# Side-chain swaps in a minibinder against UPF0122 protein GX813_02295

The starting design was a 76-residue, three-helix minibinder that lay against UPF0122 protein GX813_02295 from Erysipelotrichia, mainly through its first two helices. All structures and effects reported here came from computational prediction, and real binding may differ.

Target sequence (possibly a single domain): MEKIKKTVRYNALLHIYGPLLSKTQLAFTDAYFSYDLSLGEIAKAKNITRSAVEDAIKKGLKKLDSYEKDLKILARSQKILKLLQEAKEKSDEEKNKVLQEIERVINSYGI

Starting binder: SEEPKTKEEKLIEIVEKYARFYARITALIRILRKAGRDKTDAIEDIAEAIVLFRLDPEESAGEAEKRLRRLEELRR

Computed backbone of the complex, before any changes:
């Protein structure tokens, strides 16, 4: 459901933008979305309140969403991947058309 | 190492890393469009390189780099 989709998205955003989070935000968000730890487990491991863990994660996610809104690194890669998967099933002529479309997608985001 | 990098420096490094990766993808795609042979394996390699580069950039970039290098060498 939405939990699985949210987890996949934030794992990808952490791989791209994680270095831009504070040390605490990165550690707690990674533990929650990449290692599937509960808020309680993280809080116990760090000897802080569950509320403090939740706040740090919330701030981390907000930053990840903000960077992706501005830069769209994940969105670009997802669009290119979709086009590459579609091209695998095409004739050689149609493959070239899809490859040309991938070039347009890359250039539309700039360098 | 724990060298102090500013947030702006980290952001520039991320943008440049992905820009360089996609520039290499673009170059390979242009070569594939001109090739007269079956492109299926090369398309799969490019797709896998993008997946690996995104999932774990430091470790996956090593594998992604190997796949891109193999494709570039076959061209030569």
């Amino acid at each position: 459901m939405e939990k699985i989709k949210k987890t996949v998205r934030y794992n990808a955003l952490l791989h791209i933008y994680g270095p831009l989070l504070s040390k605490t935000q990165l550690a707690f968000t990674d533990a929650y979305f990449s290692y599937d730890l509960s808020l309680g487990e993280i809080a116990k491991a760090k000897n802080i309140t569950r509320s403090a863990v939740e706040d740090a994660i919330k701030k981390g996610l907000k930053k990840l969403d903000s960077y992706e809104k501005d830069l769209k690194i994940l969105a670009r890669s997802q669009k290119i991947l979709k086009l590459l998967q579609e091209a695998k099933e095409k004739s050689d002529e149609e493959k070239n058309k899809v490859l040309q479309e991938i070039e347009r997608v890359i250039n539309s985001y700039g360098i | 190492s724990e060298e102090p990098k500013t947030k702006e420096e980290k952001l520039i490094e991320i943008v440049e890393k992905y820009a360089r990766f996609y520039a290499r993808i673009t170059a390979l795609i242009r070569i594939l469009r001109k090739a007269g042979r079956d492109k299926t394996d090369a398309i799969e390699d490019i797709a896998e390189a993008i997946v690996l580069f995104r999932l774990d950039p430091e470790e996956s970039a090593g594998e992604a780099e190997k796949r891109l290098r193999r494709l570039e060498e076959l061209r030569r």

Along binder helix 1, L11 and I14 rested on target L20, Y18 on I16 and I73, and Y22 on R76, I80 and I106. Further along, binder I29 met target L99 and I102, while R30 and R33 formed salt bridges with target E103. On binder helix 2, I43, I46 and A47 surrounded target L84, and I50 and V51 covered target L81. Each round applied swaps to the current lead, initially this design, and was judged against it.

## 1. I14→L and I43→V

These swaps were predicted to diminish binding sharply. Binder I14 had touched target L20, and I43 had spanned target L84, K88 and K95. Valine is one carbon shorter and may have underfilled that site, but the variant had no reliable placement from which to tell the two effects apart.

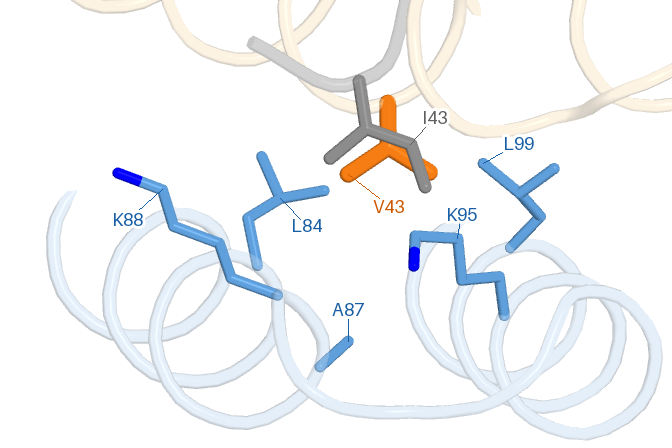
Binder I43→V near target L84, K88 and K95, with the old side chain gray, the new one orange and target residues blue. The close-ups each come from a single predicted structure, whose polar contacts are dashed; the description keeps to bonds found in a majority of the models.

## 2. A19→W and V51→W

Two tryptophans together diminished predicted binding. On helix 1, W19 packed against target I111, which alanine had only grazed. On helix 2, W51 met the same target L81 as valine had. Binder Y22 gained a hydrogen bond to target S77, but I43 lost target K88, so the added bulk may have shifted the fit.

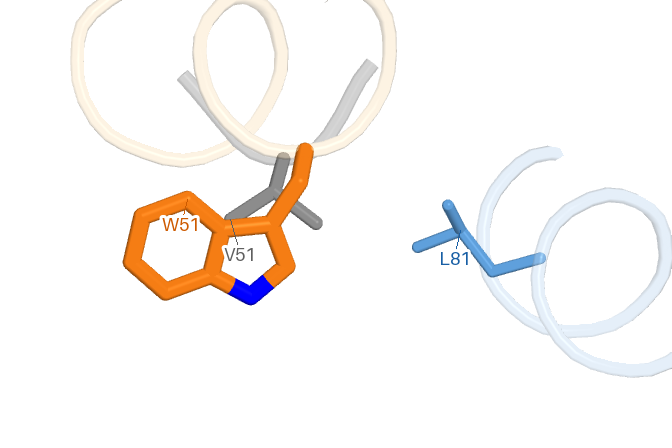
Binder V51→W beside target L81.

## 3. R33→K and T40→S

Predicted binding was essentially unchanged, and the current lead stayed. Binder K33 kept the salt bridge to target E103 and the packing on L99, though not on Q100, suggesting that either long cation could serve here. Binder S40, like threonine, only brushed target K95.

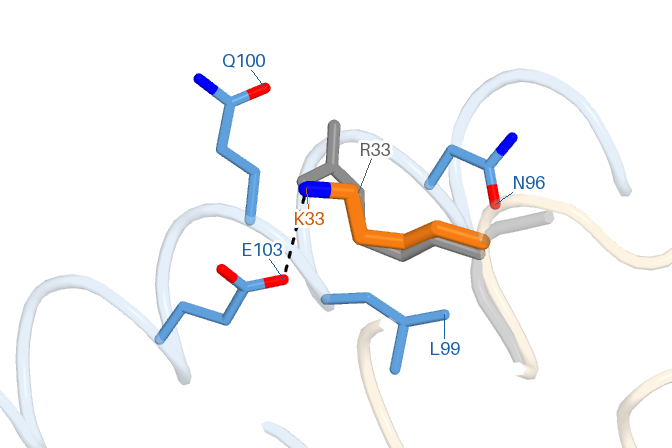
Binder R33→K with target L99, Q100 and E103.

## 4. I14→V and Y22→L

This pair was predicted to diminish binding. Binder V14 kept target L20 and added Y17. Binder L22 kept target I106 and reached I111, but gave up R76 and I80. Branched leucine may have fitted that broad patch less well, although its effect was not tested alone.

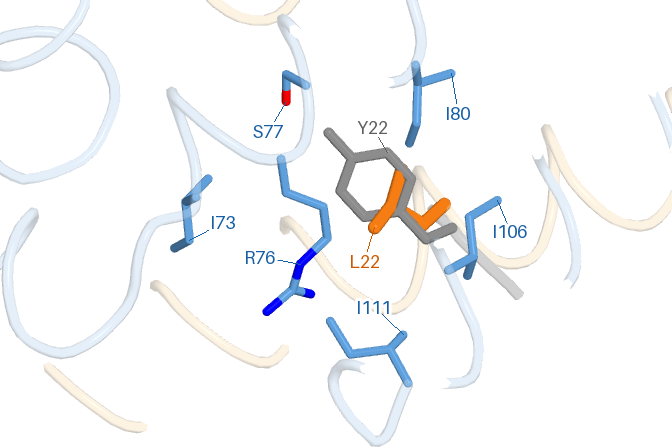
Binder Y22→L among target R76, I80, I106 and I111.

## 5. I29→F and I46→M

A large drop in predicted binding followed, with no dependable model of the complex. Binder I29 had fitted against target L99, I102 and E103, and I46 against target L84. Both replacements were hydrophobic, so shape was the likelier problem: a rigid ring or a longer chain could have crowded these sites.

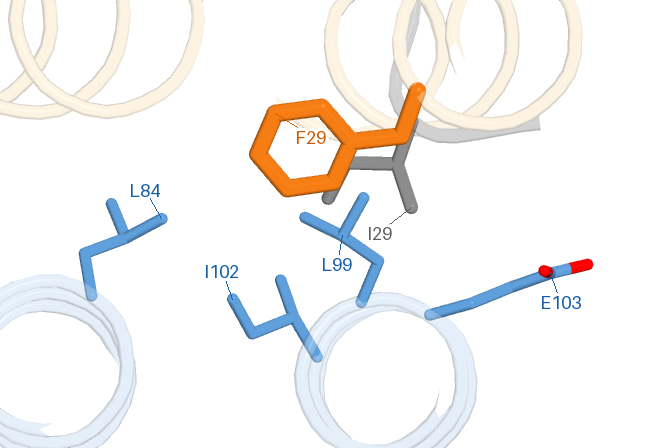
Binder I29→F near target L99, I102 and E103.

## 6. K7→Y and E44→H

The variant was predicted to diminish binding. Near the start of helix 1, tyrosine removed a positive charge close to target K63 and packed on L20 and Y67. However, binder H44 scarcely reached target K88, whose charge the glutamate had complemented, and binder V15 lost target L71. These losses may have outweighed the gains.

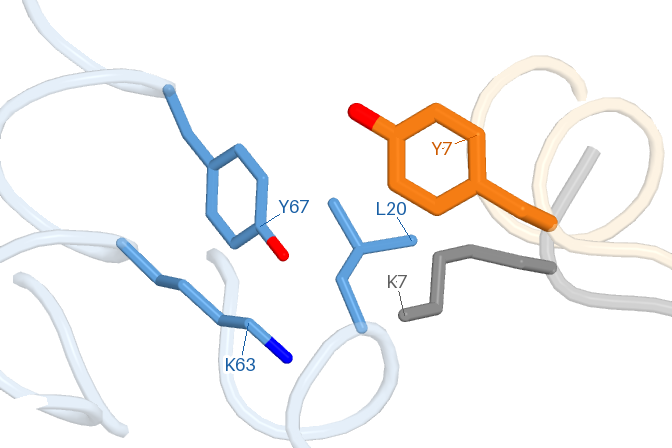
Binder K7→Y with target L20, K63 and Y67.

## 7. D38→E and D56→E

Lengthening these two loop acids was predicted to diminish binding greatly. Binder D38 had sat near the like-charged target D92, and D56 had grazed target H15. No trustworthy complex emerged, and such sparse contacts did not explain the result. Aspartate often stabilizes turns, so the binder's own loops may have suffered.

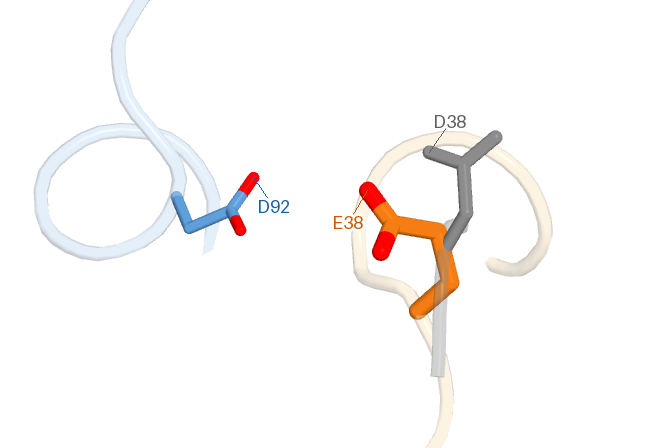
Binder D38→E near target D92.

## 8. K7→P and Y22→M

Together, these swaps diminished predicted binding. Binder P7 removed the charge near target K63 but made only faint contact with L20. Binder M22 retained target I80 and I106 without R76, and binder Y18 lost target I16. The thinner packing along helix 1 could not be assigned to either swap.

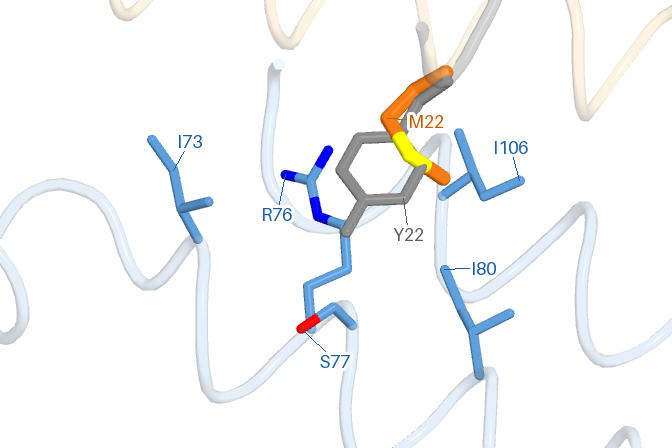
Binder Y22→M with target R76, I80 and I106.

## 9. A47→K and D56→Y

Predicted binding fell steeply, and the variant could not be placed with confidence. Binder A47 had faced target L84, so lysine would have brought a charge to a hydrophobic surface. Tyrosine also replaced the loop aspartate near target H15, and either change could have been responsible.

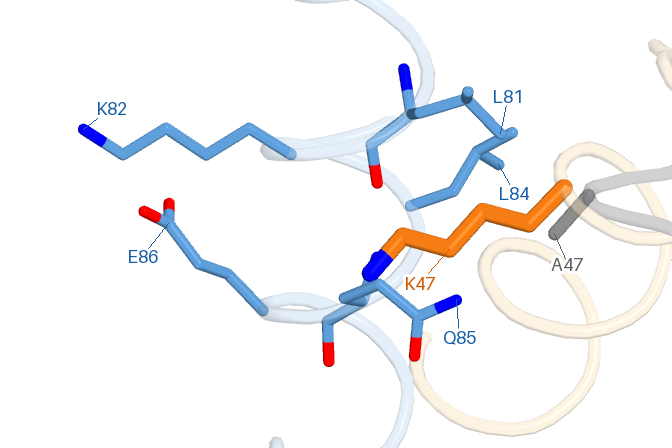
Binder A47→K, overlaid on the earlier design's pose, near target L81, L84 and Q85.

## 10. A47→I and R54→M

These helix 2 swaps were predicted to boost binding, and both entered the current lead. Where alanine had touched only target L84, I47 reached L81, L84 and Q85, plausibly filling spare room with nonpolar surface. Binder M54 exchanged arginine's contact with target L74 for packing on S77 and a backbone hydrogen bond to H15. Binder I14 also gained target I16, and Y22 hydrogen-bonded to target S77. The share of each swap remained unresolved.

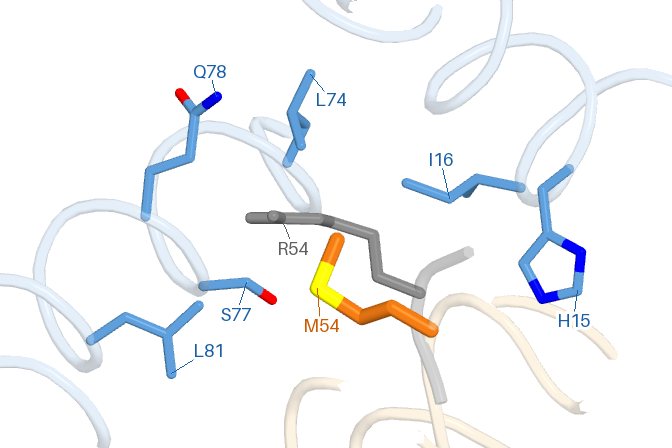
Binder R54→M with target H15, L74 and S77.

## 11. K39→P and R76→S

This combination diminished predicted binding. At the start of helix 2, proline lost the lysine's packing on target K95, although neighboring binder D38 picked up that residue. The binder's terminal position 76 had no stable target contact in either form, making the shorter side chain at 39 the more visible candidate.

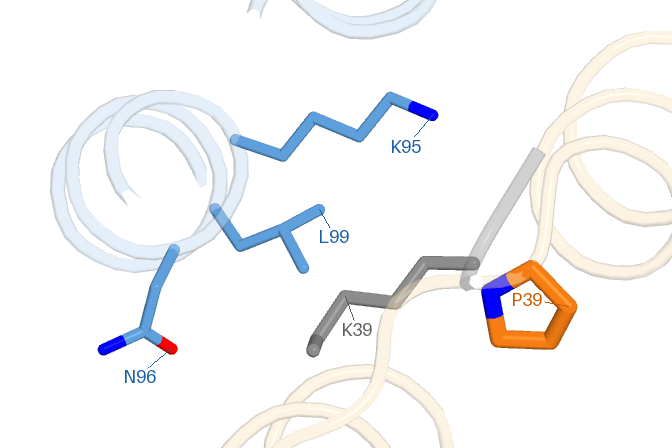
Binder K39→P near target K95 and L99.

## 12. I43→L and E63→Y

The two swaps were predicted to diminish binding. Binder L43 kept target K88 and K95 but traded L84 for A87. On helix 3, Y63 formed a new hydrogen bond to target D36, and binder R67 a salt bridge to target E41. Meanwhile, binder I25 lost target I106 and R30 lost its packing on target E103. The new polar contacts apparently did not repay the looser main interface.

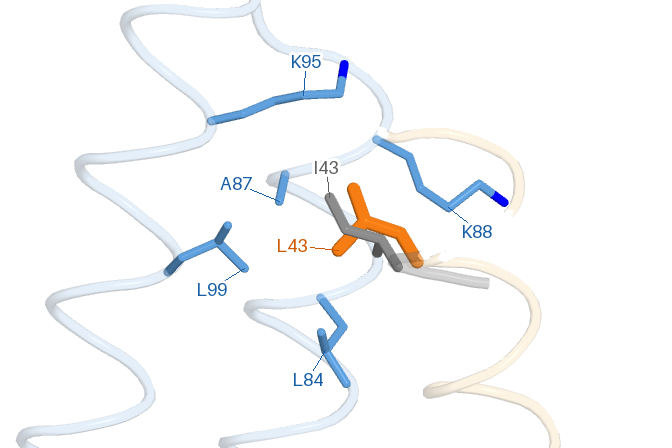
Binder I43→L among target L84, A87, K88 and K95.

## 13. I46→Y and R70→Y

Binding was predicted to diminish with these tyrosines. Binder Y46 lost the isoleucine's hold on target L84. On helix 3, previously unengaged position 70 now packed on target A31 and Y35 and hydrogen-bonded to the A27 backbone. Binder E44 and D45 gained salt bridges, but several helix 1 contacts disappeared. Additions elsewhere again seemed a poor exchange for central packing.

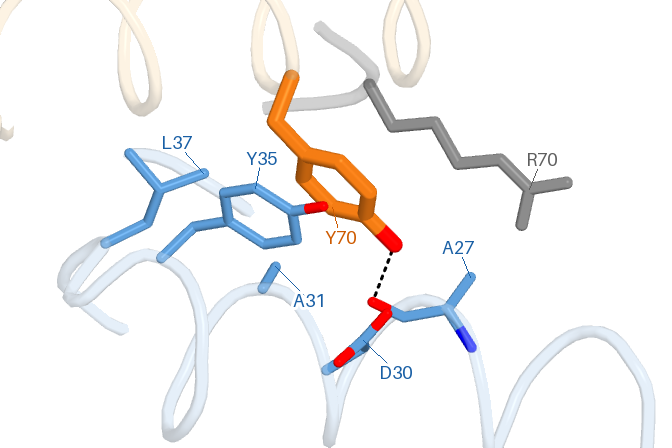
Binder R70→Y, with the old binder overlaid on the new pose, near target A27, A31 and Y35.

## 14. I14→L and Y18→E

A boost in predicted binding made this variant the current lead. Binder L14 shifted from target I16 and L20 to Y17 and I73. Binder E18 gave up target I16 but kept I73 and formed a salt bridge with R76, a charge pairing unavailable to tyrosine. Binder P57 took up target I16. Leucine at 14 was thus acceptable in this setting, which cast suspicion on I43→V in round 1.

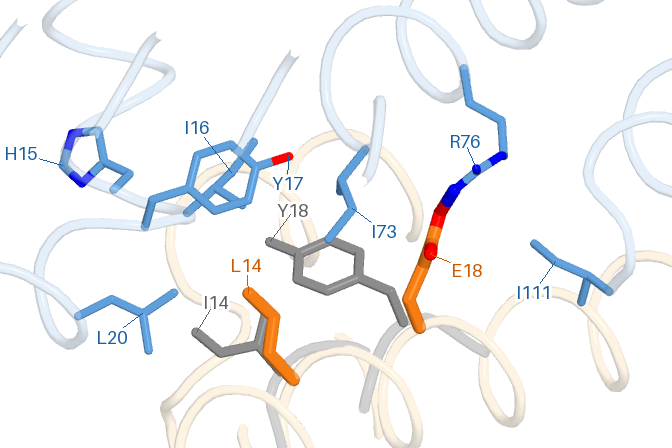
Binder I14→L and Y18→E with target I16, Y17, L20, I73 and R76.

## 15. A19→R and Y22→M

This pair was predicted to boost binding and was carried into the current lead. Binder R19, like alanine, only skimmed target I111. Binder M22 surrendered the hydrogen bond to target S77 but kept I80, I106 and I111 and added R76. Binder I25 regained target I106, and I50 reached target I80. Flexible methionine may have let the helices settle more closely. Given round 8, any benefit probably depended on the accompanying residues, perhaps including E18.

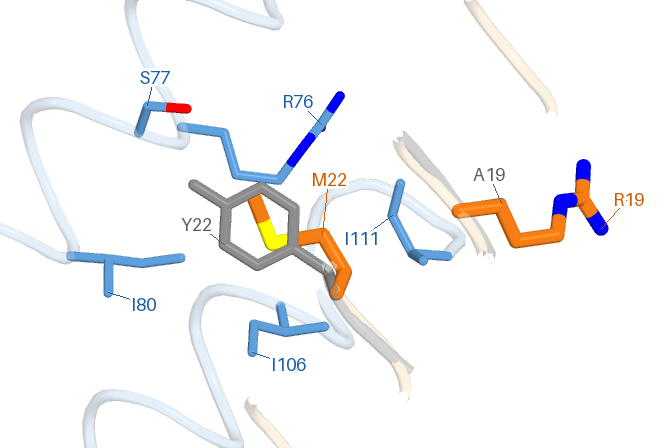
Binder Y22→M and A19→R with target R76, I80, I106 and I111.

## 16. L11→P and I43→V

These swaps greatly diminished predicted binding and left the binder's position uncertain. Binder L11 had packed on target L20, and proline, lacking a backbone amide hydrogen, could have distorted helix 1. Valine again shortened the side chain facing target L84, K88 and K95.

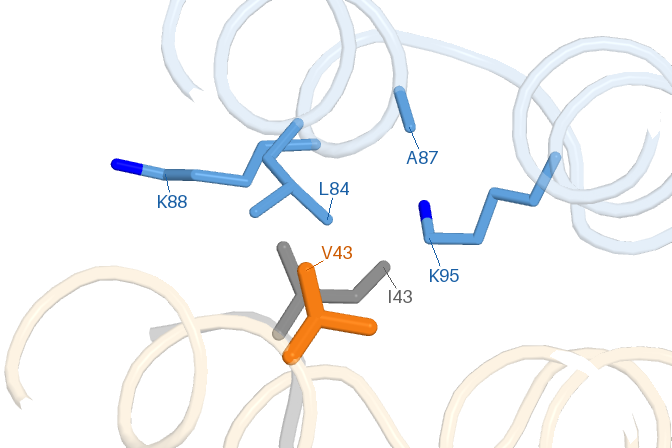
Binder I43→V, overlaid on the earlier design's pose, with target L84, K88 and K95.

## 17. E8→I and R30→Q

The variant was predicted to diminish binding severely and yielded no convincing complex. Binder E8 had made no lasting target contact, whereas R30 had paired with target E103. Neutral glutamine cannot form that salt bridge, a plausible cause, though an exposed isoleucine at 8 may also have hurt.

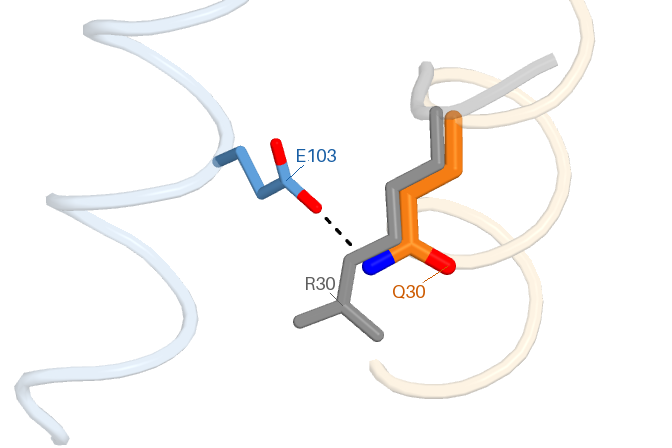
Binder R30→Q beside target E103.

## 18. K39→P and I43→V

Predicted binding diminished markedly. Binder P39 touched target K95 but lost L99, and V43 kept only target L84, losing K88 and K95. Some distant contacts with target P19 and L20 also vanished. Every variant carrying V43 fared much worse, suggesting that isoleucine's extra reach mattered, although this swap was never made alone.

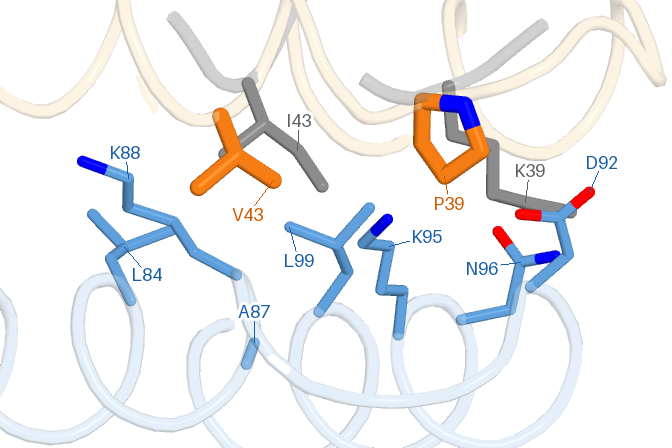
Binder I43→V and K39→P with target L84, K88, K95 and L99.

## The final design

The best design was the lead from round 15, carrying I14→L, Y18→E, A19→R, Y22→M, A47→I and R54→M. Together these were predicted to boost binding greatly over the start, with a confidently modelled interface.

Final binder: SEEPKTKEEKLIELVEKERRFMARITALIRILRKAGRDKTDAIEDIIEAIVLFMLDPEESAGEAEKRLRRLEELRR

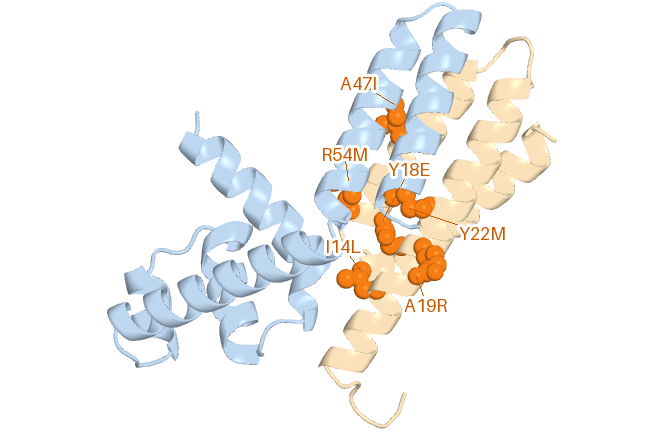
The final complex, with the target pale blue, the binder pale orange and side chains that differ from the start as orange spheres.

## What the target favored

The predictions favored close aliphatic packing from the binder's first two helices. On helix 2, this meant isoleucine at 43, 46 and 47 around target L84, I50 and V51 over target L81, and methionine at 54 against target S77. On helix 1, it meant leucine at 11 and 14 against target L20, Y17 and I73, I29 against target L99 and I102, and, in the final setting, methionine at 22 across target I80, I106 and I111.

Favored charges complemented the target: binder E18 opposite R76, E44 opposite K88, and R30 and either arginine or lysine at 33 opposite E103.

Because swaps came in pairs, the cautions are inferences. The predictions argued against shortening or reshaping binder I43, placing aromatics at 29, 46 or 51, putting lysine at 47, introducing proline at 11 or 39, and neutralizing R30. They also disfavored altering the loop aspartates or gaining helix 3 contacts at the expense of the main hydrophobic interface.